Student: The target is a DUF3077 domain-containing protein from Pseudomonas: MTDSEHSPDTDPHAPRRPSSIFLIDPDIDNHTLLEHACVSLASANVMAMDFARYLKGSQSDTLVGIQQLIMLGELAVNRALDKLDPP

The starting design is a 76-residue minibinder: DEEIEKRLIEDIEELEEIKEKTPDNPLIVLLIEIAIKALKLLLKFMDDDDEDPEEFQDEIEEIAEDFEEWEEEFDS

In silico complex, binder last:
């Protein structure tokens, strides 16, 4: 089993990396599924911050609102993880 | 720019797979659905930034309410 050490390959022309879909096991429990959801939401937050660099003027207020939704999602996933992870 | 959107689309696809593979837990399925809504709204914003800001604000408020309703169900 290769741990997440094969995460992001920097080769821009490599075949589609076997990312999250390939790593999702059909018998995965809810805790593992939520961990992957948290990673996806964190990635989306980074994408929003990167996109903010292209905005001018008042468009950034709308983007901030969307970023806050993504943060709400991350918080909700973390709360669900806390309830599912007894230690 | 297009690299950013491609990454976001991959994140959305991953969340869709998570939703399909989540075992019998409707609250977790609902959480993933709301998360997908948020990411799709970001994608829409990146893809068509000429749209009316009020339309985005309405959707932002709707999704925020969805998260609040989810939290009430999950915490009870």
């Amino acid at each position: 089993m290769t741990d997440s050490e094969h995460s992001p390959d920097t080769d821009p022309h490599a075949p589609r990396r076997p990312s999250s879909i390939f790593l999702i096991d059909p018998d995965i429990d809810n805790h593992t599924l939520l961990e992957h959801a948290c990673v996806s939401l964190a990635s989306a937050n980074v994408m929003a911050m990167d996109f903010a660099r292209y905005l001018k003027g008042s468009q950034s207020d709308t983007l901030v609102g969307i970023q806050q939704l993504i943060m709400l999602g991350e918080l909700a996933v973390n709360r669900a993880l806390d309830k599912l992870d007894p230690p | 720019d297009e690299e950013i959107e491609k990454r976001l689309i991959e994140d959305i696809e991953e969340l869709e797979e998570i939703k399909e593979k989540t075992p019998d837990n409707p609250l977790i399925v609902l959480l993933i659905e709301i998360a997908i809504k948020a990411l799709k709204l970001l994608l829409k914003f990146m893809d068509d930034d000429d749209e009316d800001p009020e339309e985005f604000q309405d959707e932002i408020e709707e999704i925020a309410e969805d998260f609040e309703e989810w939290e009430e169900e999950f915490d009870s």

How does it sit?

Tutor: Its three helices lie against a largely helical, hydrophobic surface. Helix 1 follows the target from Leu33 to Asp50, helix 2 reaches target residues such as Leu41, Phe51 and Ile66, and helix 3 runs from target Thr62 to Lys83. All structures and binding changes here are computed, with none measured in a lab. Each variant is compared with the template, the best design so far.

Student: Were the binder to carry E14D and F56P, how would it fare?

Tutor: Likely worse than the template. In helix 1, Glu14 hydrogen-bonds to target Ser20, His36 and Ser40, whereas the shorter aspartate only rests against target Phe22. Pro56 still touches target Thr62, but proline may strain helix 3. Either change could be responsible.

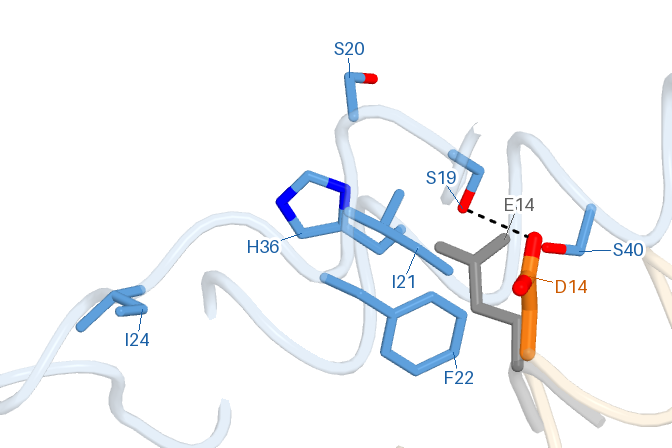
E14D, with the old side chain gray, the new one orange, and target residues including Ser20, Phe22, His36 and Ser40 blue. Each close-up shows one of several predicted models, with close polar atoms joined by dashes; the description keeps to bonds found in a majority of the models.

Student: Does E20A improve recognition of the target?

Tutor: No, predicted recognition is unaffected. Neither glutamate nor alanine at this helix 1 position makes steady contact with the target.

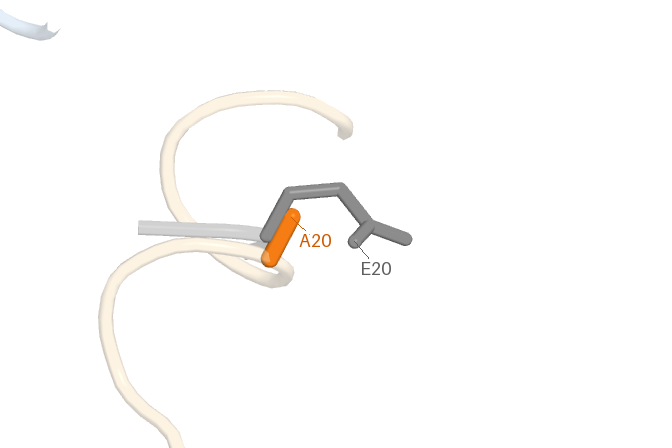
E20A, with no target residue near enough to draw.

Student: Is binding lower or higher after L41Y and E71A?

Tutor: Far lower, by prediction, with no reliable placement on the target. In the template, binder Leu41 in helix 2 meets target Ile66, and Glu71 in helix 3 forms a salt bridge with target Arg79. Tyrosine may be too bulky and alanine cannot pair with a charge, but their effects cannot be separated.

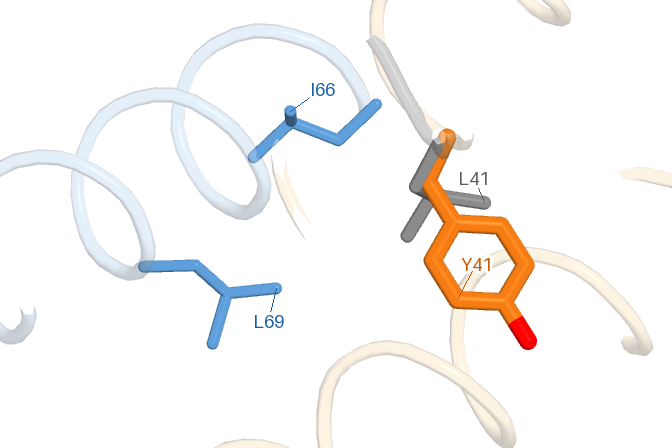
L41Y laid onto the earlier design's pose, beside target Ile66 and Leu69.

Student: How would the binder fare with D11V?

Tutor: Likely on par with the template. Valine in helix 1 keeps aspartate's contact with target Ser40 and trades a hydrogen bond to Ser43 for packing against Met47. The exchange appears to be even.

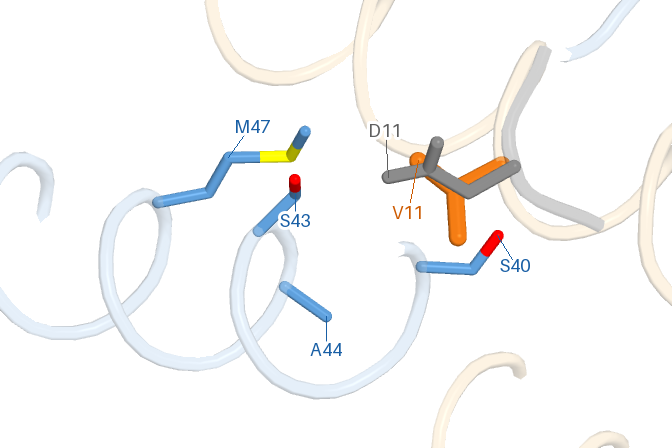
D11V beside target Ser40, Ser43, Ala44 and Met47.

Student: Do D11R and N25S improve recognition?

Tutor: Yes, predicted recognition improves, and this becomes the template. Arg11 lies along target Ser40, Ser43 and Met47, while loop residue 25 only grazes target Asn30 before and after. Arginine's long side chain plausibly suits this partly polar patch, though the serine may contribute.

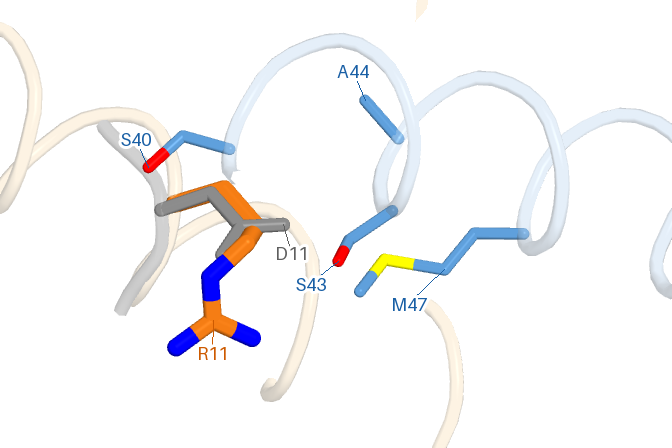
D11R beside target Ser40, Ser43, Ala44 and Met47.

Student: Is binding lower or higher after R11L and F74I?

Tutor: Lower, as modelled. Leu11 keeps arginine's partners and adds target Ala44, while Ile74 in helix 3 meets target Arg79, Ala80 and Lys83, as phenylalanine does. Elsewhere, binder Ile4 loses target Asp50 and binder Leu39 loses Ala44. These contacts do not clearly explain the drop.

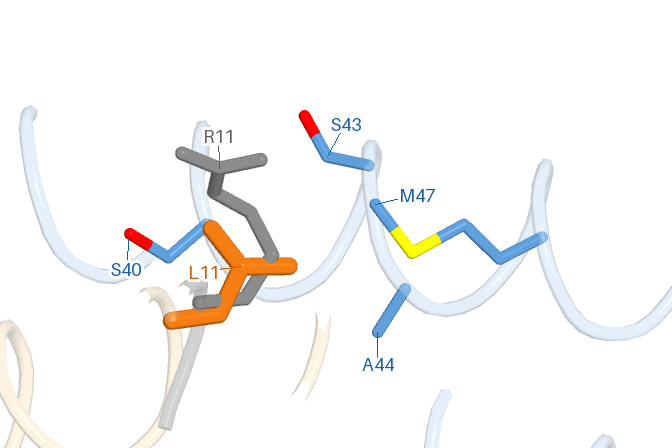
R11L beside target Ser40, Ser43, Ala44 and Met47.

Student: Were the binder to carry P23S, how would it compare?

Tutor: Likely better, so it becomes the template. Pro23, in the loop after helix 1, only brushes target Asn30, and serine makes no steady contact. However, neighboring Thr22 now settles against target Asn30 and Leu33. Removing proline's rigid ring may let the end of the helix fit more closely.

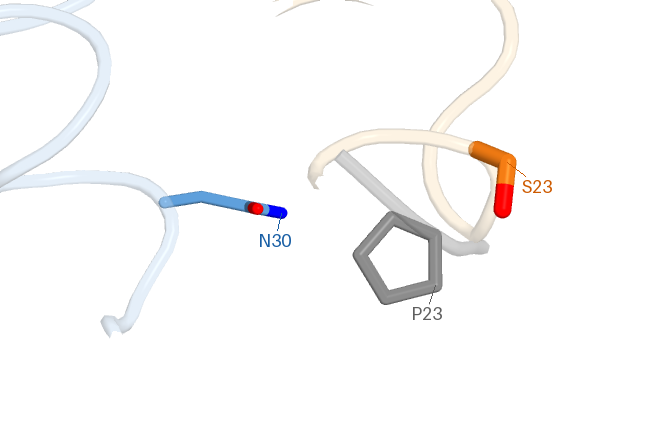
P23S near target Asn30.

Student: Do R7Q and L42Y improve recognition?

Tutor: No, predicted recognition worsens greatly. Gln7 keeps arginine's contact with target Met47. Tyr42 in helix 2 keeps leucine's partners, target Ala48 and Ile66, and adds Leu63. Yet binder Ile4 and Leu8 both lose target Met47, and Ile4 also loses Asp50. The larger ring may wedge helix 1 away, although R7Q could share the blame.

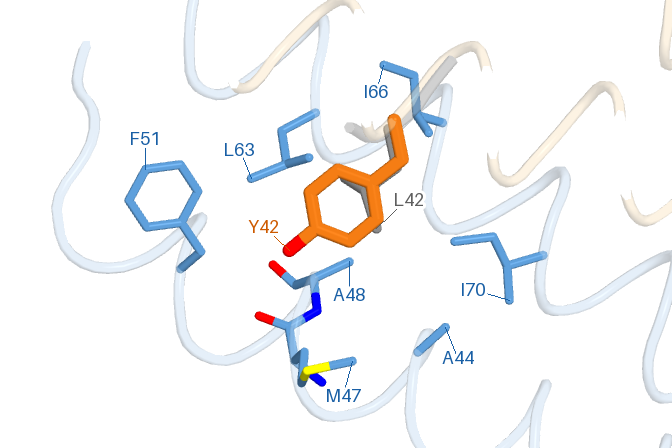
L42Y among target residues including Ala48, Leu63 and Ile66.

Student: Is binding lower or higher after I28L and L41D?

Tutor: It is predicted to be far lower, and the binder finds no dependable pose. In the template, Ile28 at the start of helix 2 touches target Asn30 and Leu34. Leucine keeps that hydrophobic character, whereas aspartate at binder position 41 puts a charge where leucine meets target Ile66. That makes L41D the likelier cause.

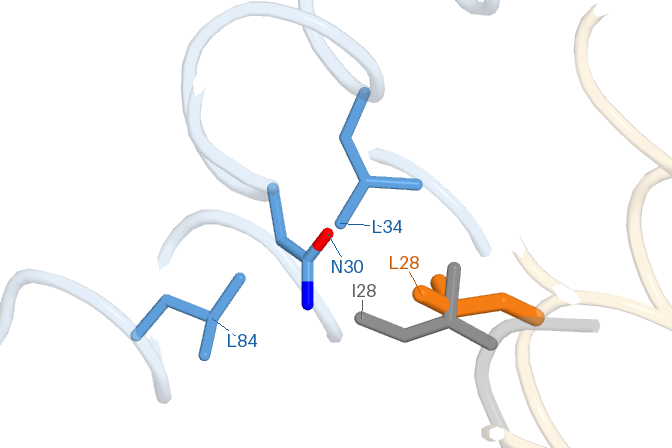
I28L laid onto the earlier design's pose, near target Asn30, Leu34 and Leu84.

Student: How would a variant with A35L and I60D fare?

Tutor: Likely far worse, again without a trustworthy pose. The template's Ala35 in helix 2 faces target Leu41, and its Ile60 in helix 3 covers target Gly65, Ile66 and Leu69. Burying aspartate on that nonpolar patch should be costly, but this pair alone cannot exclude crowding by the leucine.

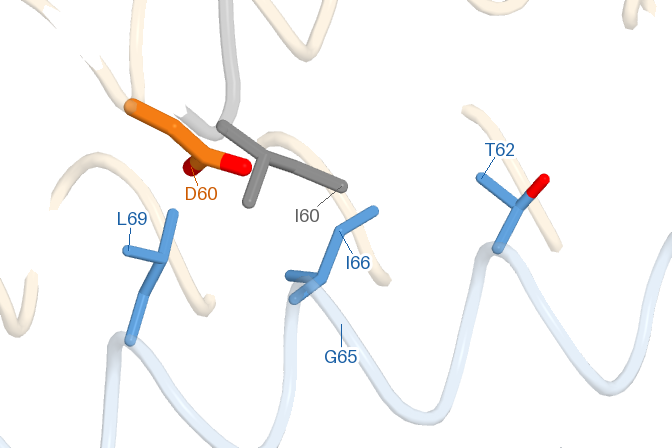
I60D laid onto the earlier design's pose, near target Thr62, Gly65, Ile66 and Leu69.

Student: Does D52G improve recognition?

Tutor: No, the predictions show essentially no difference. This residue sits in the loop before helix 3 and has no lasting target contact as either aspartate or glycine.

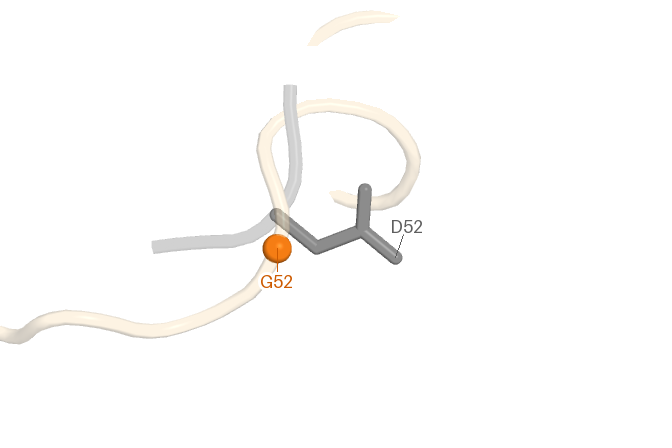
D52G, with no target residue close enough to show.

Student: Is binding lower or higher after D1S and D49P?

Tutor: Higher, by prediction, and both changes enter the template. Binder residue 1 only skims target Phe51 and Tyr54 either way. In the loop after helix 2, Asp49 hardly reaches target Gln59, but proline nestles against Phe51, Leu55 and Gln59. Binder Asp50 also gains a hydrogen bond to Gln59. A nonpolar ring that stiffens the loop is a plausible explanation, though D49P is not tested alone.

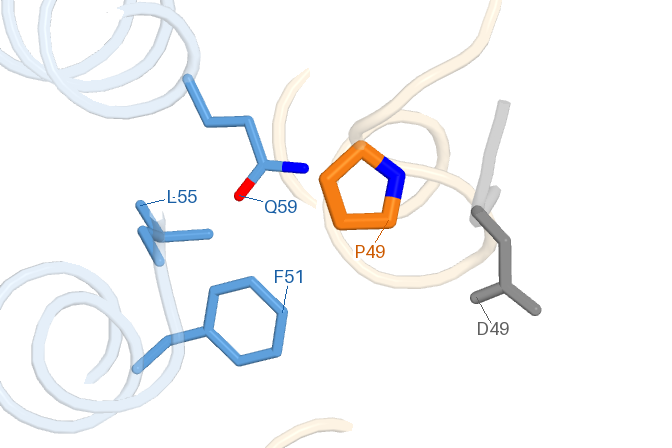
D49P, with the old binder laid onto the new pose, beside target Phe51, Leu55 and Gln59.

Student: Were the binder to carry F45K and I63F, how would it fare?

Tutor: Likely far worse than the template. Phe45 in helix 2 fills a pocket formed by target Phe51, Leu55, Gln59, Thr62, Leu63 and Ile66. Lysine hydrogen-bonds to Thr62 and the Gln59 backbone but abandons Phe51, Leu55 and Leu63. In helix 3, Phe63 keeps isoleucine's contact with target Leu69 and adds Leu72. The poorly filled pocket is the likelier problem, with polar bonds apparently unable to compensate.

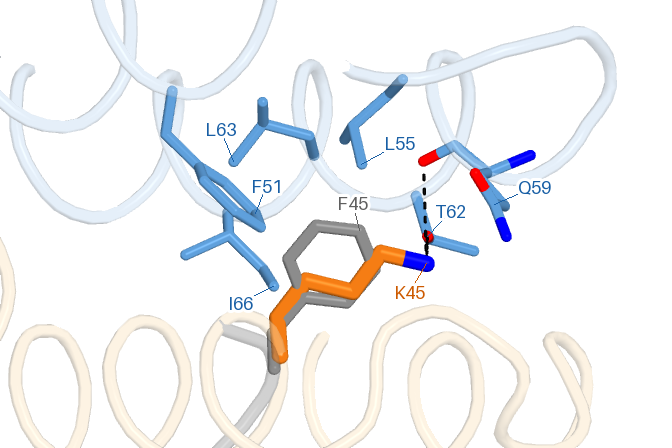
F45K among target Phe51, Leu55, Gln59, Thr62, Leu63 and Ile66.

Student: Do T22V and A35L improve recognition?

Tutor: No, modelled recognition stays about the same. Leu35 extends beyond target Leu41 to Gly73 and Val77, while Val22 loosens threonine's hold on target Asn30 and Leu33. Gain and loss may cancel. Leucine evidently can fit at 35, which points to I60D in the earlier pairing.

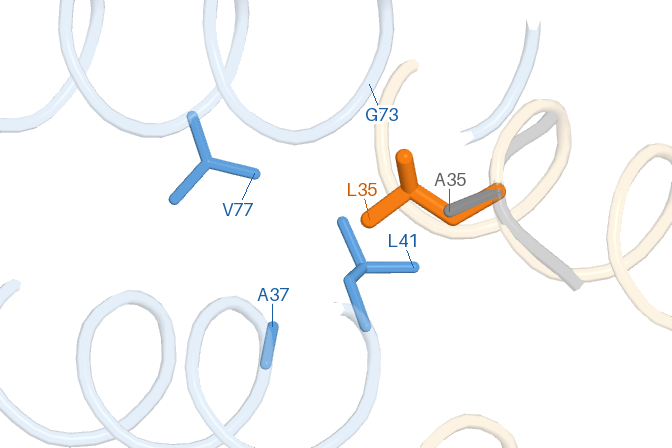
A35L beside target Ala37, Leu41, Gly73 and Val77.

Student: Is binding lower or higher after R7G and I28L?

Tutor: Neither; it is predicted to be essentially the same. Glycine gives up most of arginine's contact with target Met47, and Leu28 meets target Asn30 and Leu34 as isoleucine does. Tolerance here strengthens the case against L42Y and L41D, the earlier partners of changes at these positions.

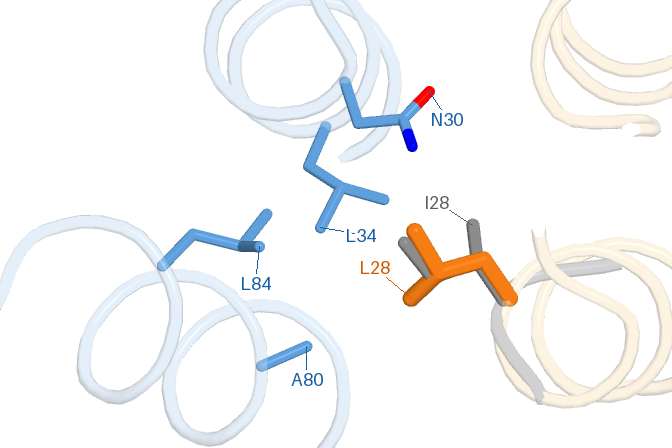
I28L near target Asn30, Leu34, Ala80 and Leu84.

Student: How would the binder compare with I4L and P53Q?

Tutor: Likely level with the template. Leu4 in helix 1 keeps target Met47 and Asp50 and adds Phe51. In helix 3, Pro53 has no steady partner, whereas glutamine touches target Gln59 and hydrogen-bonds to Thr62. Binder Pro49 gains a backbone hydrogen bond to Gln59 but stops packing against it and Leu55, perhaps offsetting the gains.

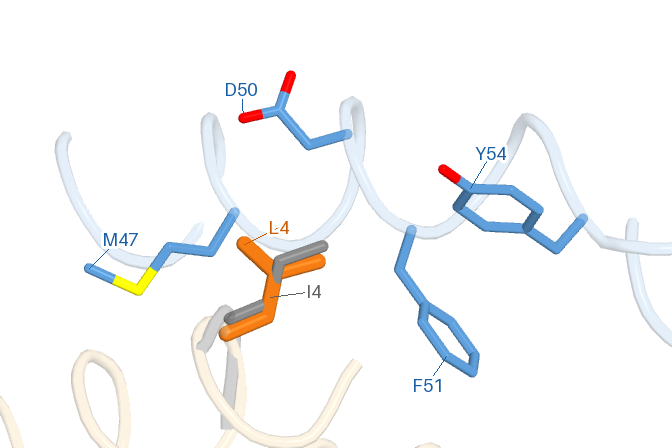
I4L beside target Met47, Asp50, Phe51 and Tyr54.

Student: Do I4L and A35L together improve recognition?

Tutor: No, computed recognition is about unchanged. Leu4 again adds target Phe51, and Leu35 adds Gly73 and Val77, while binder Pro49 loses target Leu55. Extra hydrophobic contact does not automatically make a better design.

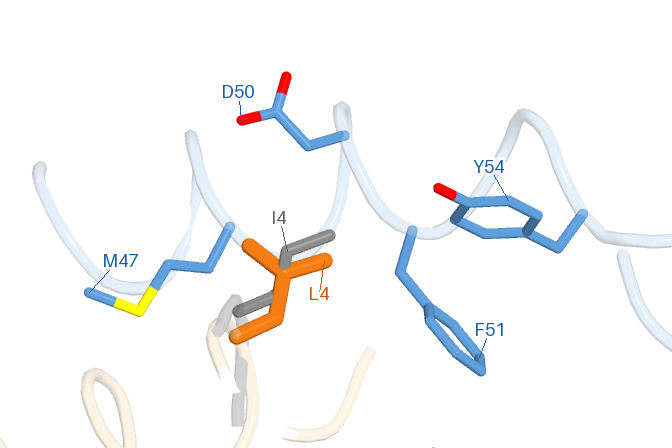
I4L near target Met47, Asp50, Phe51 and Tyr54.

Student: Is binding lower or higher after L31W and F45Y?

Tutor: Lower, as predicted. Leu31 in helix 2 rests on target Ala76 and Val77. Tryptophan leaves Ala76, spreads onto target Leu34, Ala37 and Leu41, and hydrogen-bonds to the Gly73 backbone. Tyr45 keeps most of phenylalanine's pocket and bonds to the target's Gln59 backbone. Meanwhile, binder Pro49 loses target Gln59, and binder Phe74 loses Arg79 and its backbone bond to Lys83. Added bulk at either site may disturb the wider fit.

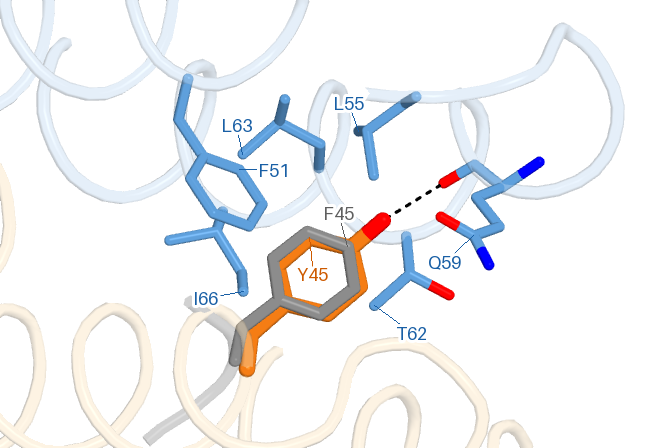
F45Y among target Phe51, Leu55, Gln59, Thr62, Leu63 and Ile66.

Student: Which design is best overall?

Tutor: The template carrying D1S, D11R, P23S, N25S and D49P, whose interface is confidently modelled and whose predicted binding is far better than the start's: SEEIEKRLIERIEELEEIKEKTSDSPLIVLLIEIAIKALKLLLKFMDDPDEDPEEFQDEIEEIAEDFEEWEEEFDS

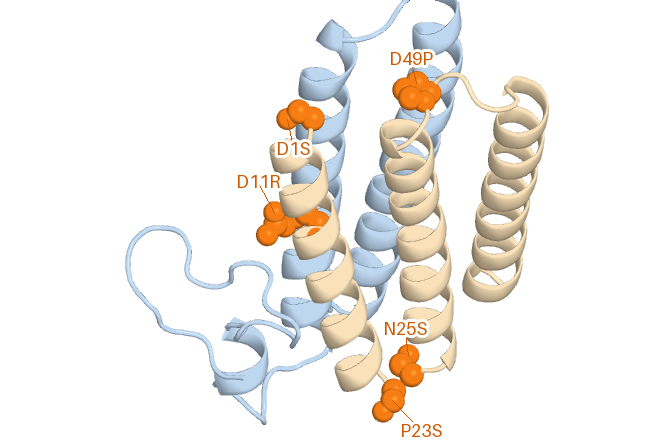
The final complex, with the target pale blue, the binder pale orange, and side chains that differ from the start as orange spheres.

Student: What does this target want from a binder?

Tutor: The predictions favor a snug hydrophobic core: binder Phe45 in the pocket by target Phe51 and Leu63, with binder Leu41, Leu42 and Ile60 around target Ile66. Binder Leu31, Phe67, Trp70 and Phe74 extend the interface along target Leu72 to Lys83. Along helix 1, they favor a long arginine at 11 and a glutamate at 14 that reaches target Ser40. In the loops, they favor serine over proline at 23, and proline at 49 against target Phe51 and Leu55.

Binder positions 4, 7, 20, 28, 35 and 52 appear to leave some freedom. The predictions argue against charges at binder positions 41, 45 and 60, and against large aromatic rings at 41, 42 and possibly 31. Those warnings come from paired changes, so each is an inference, but together they favor preserving the core's fit and refining its edges.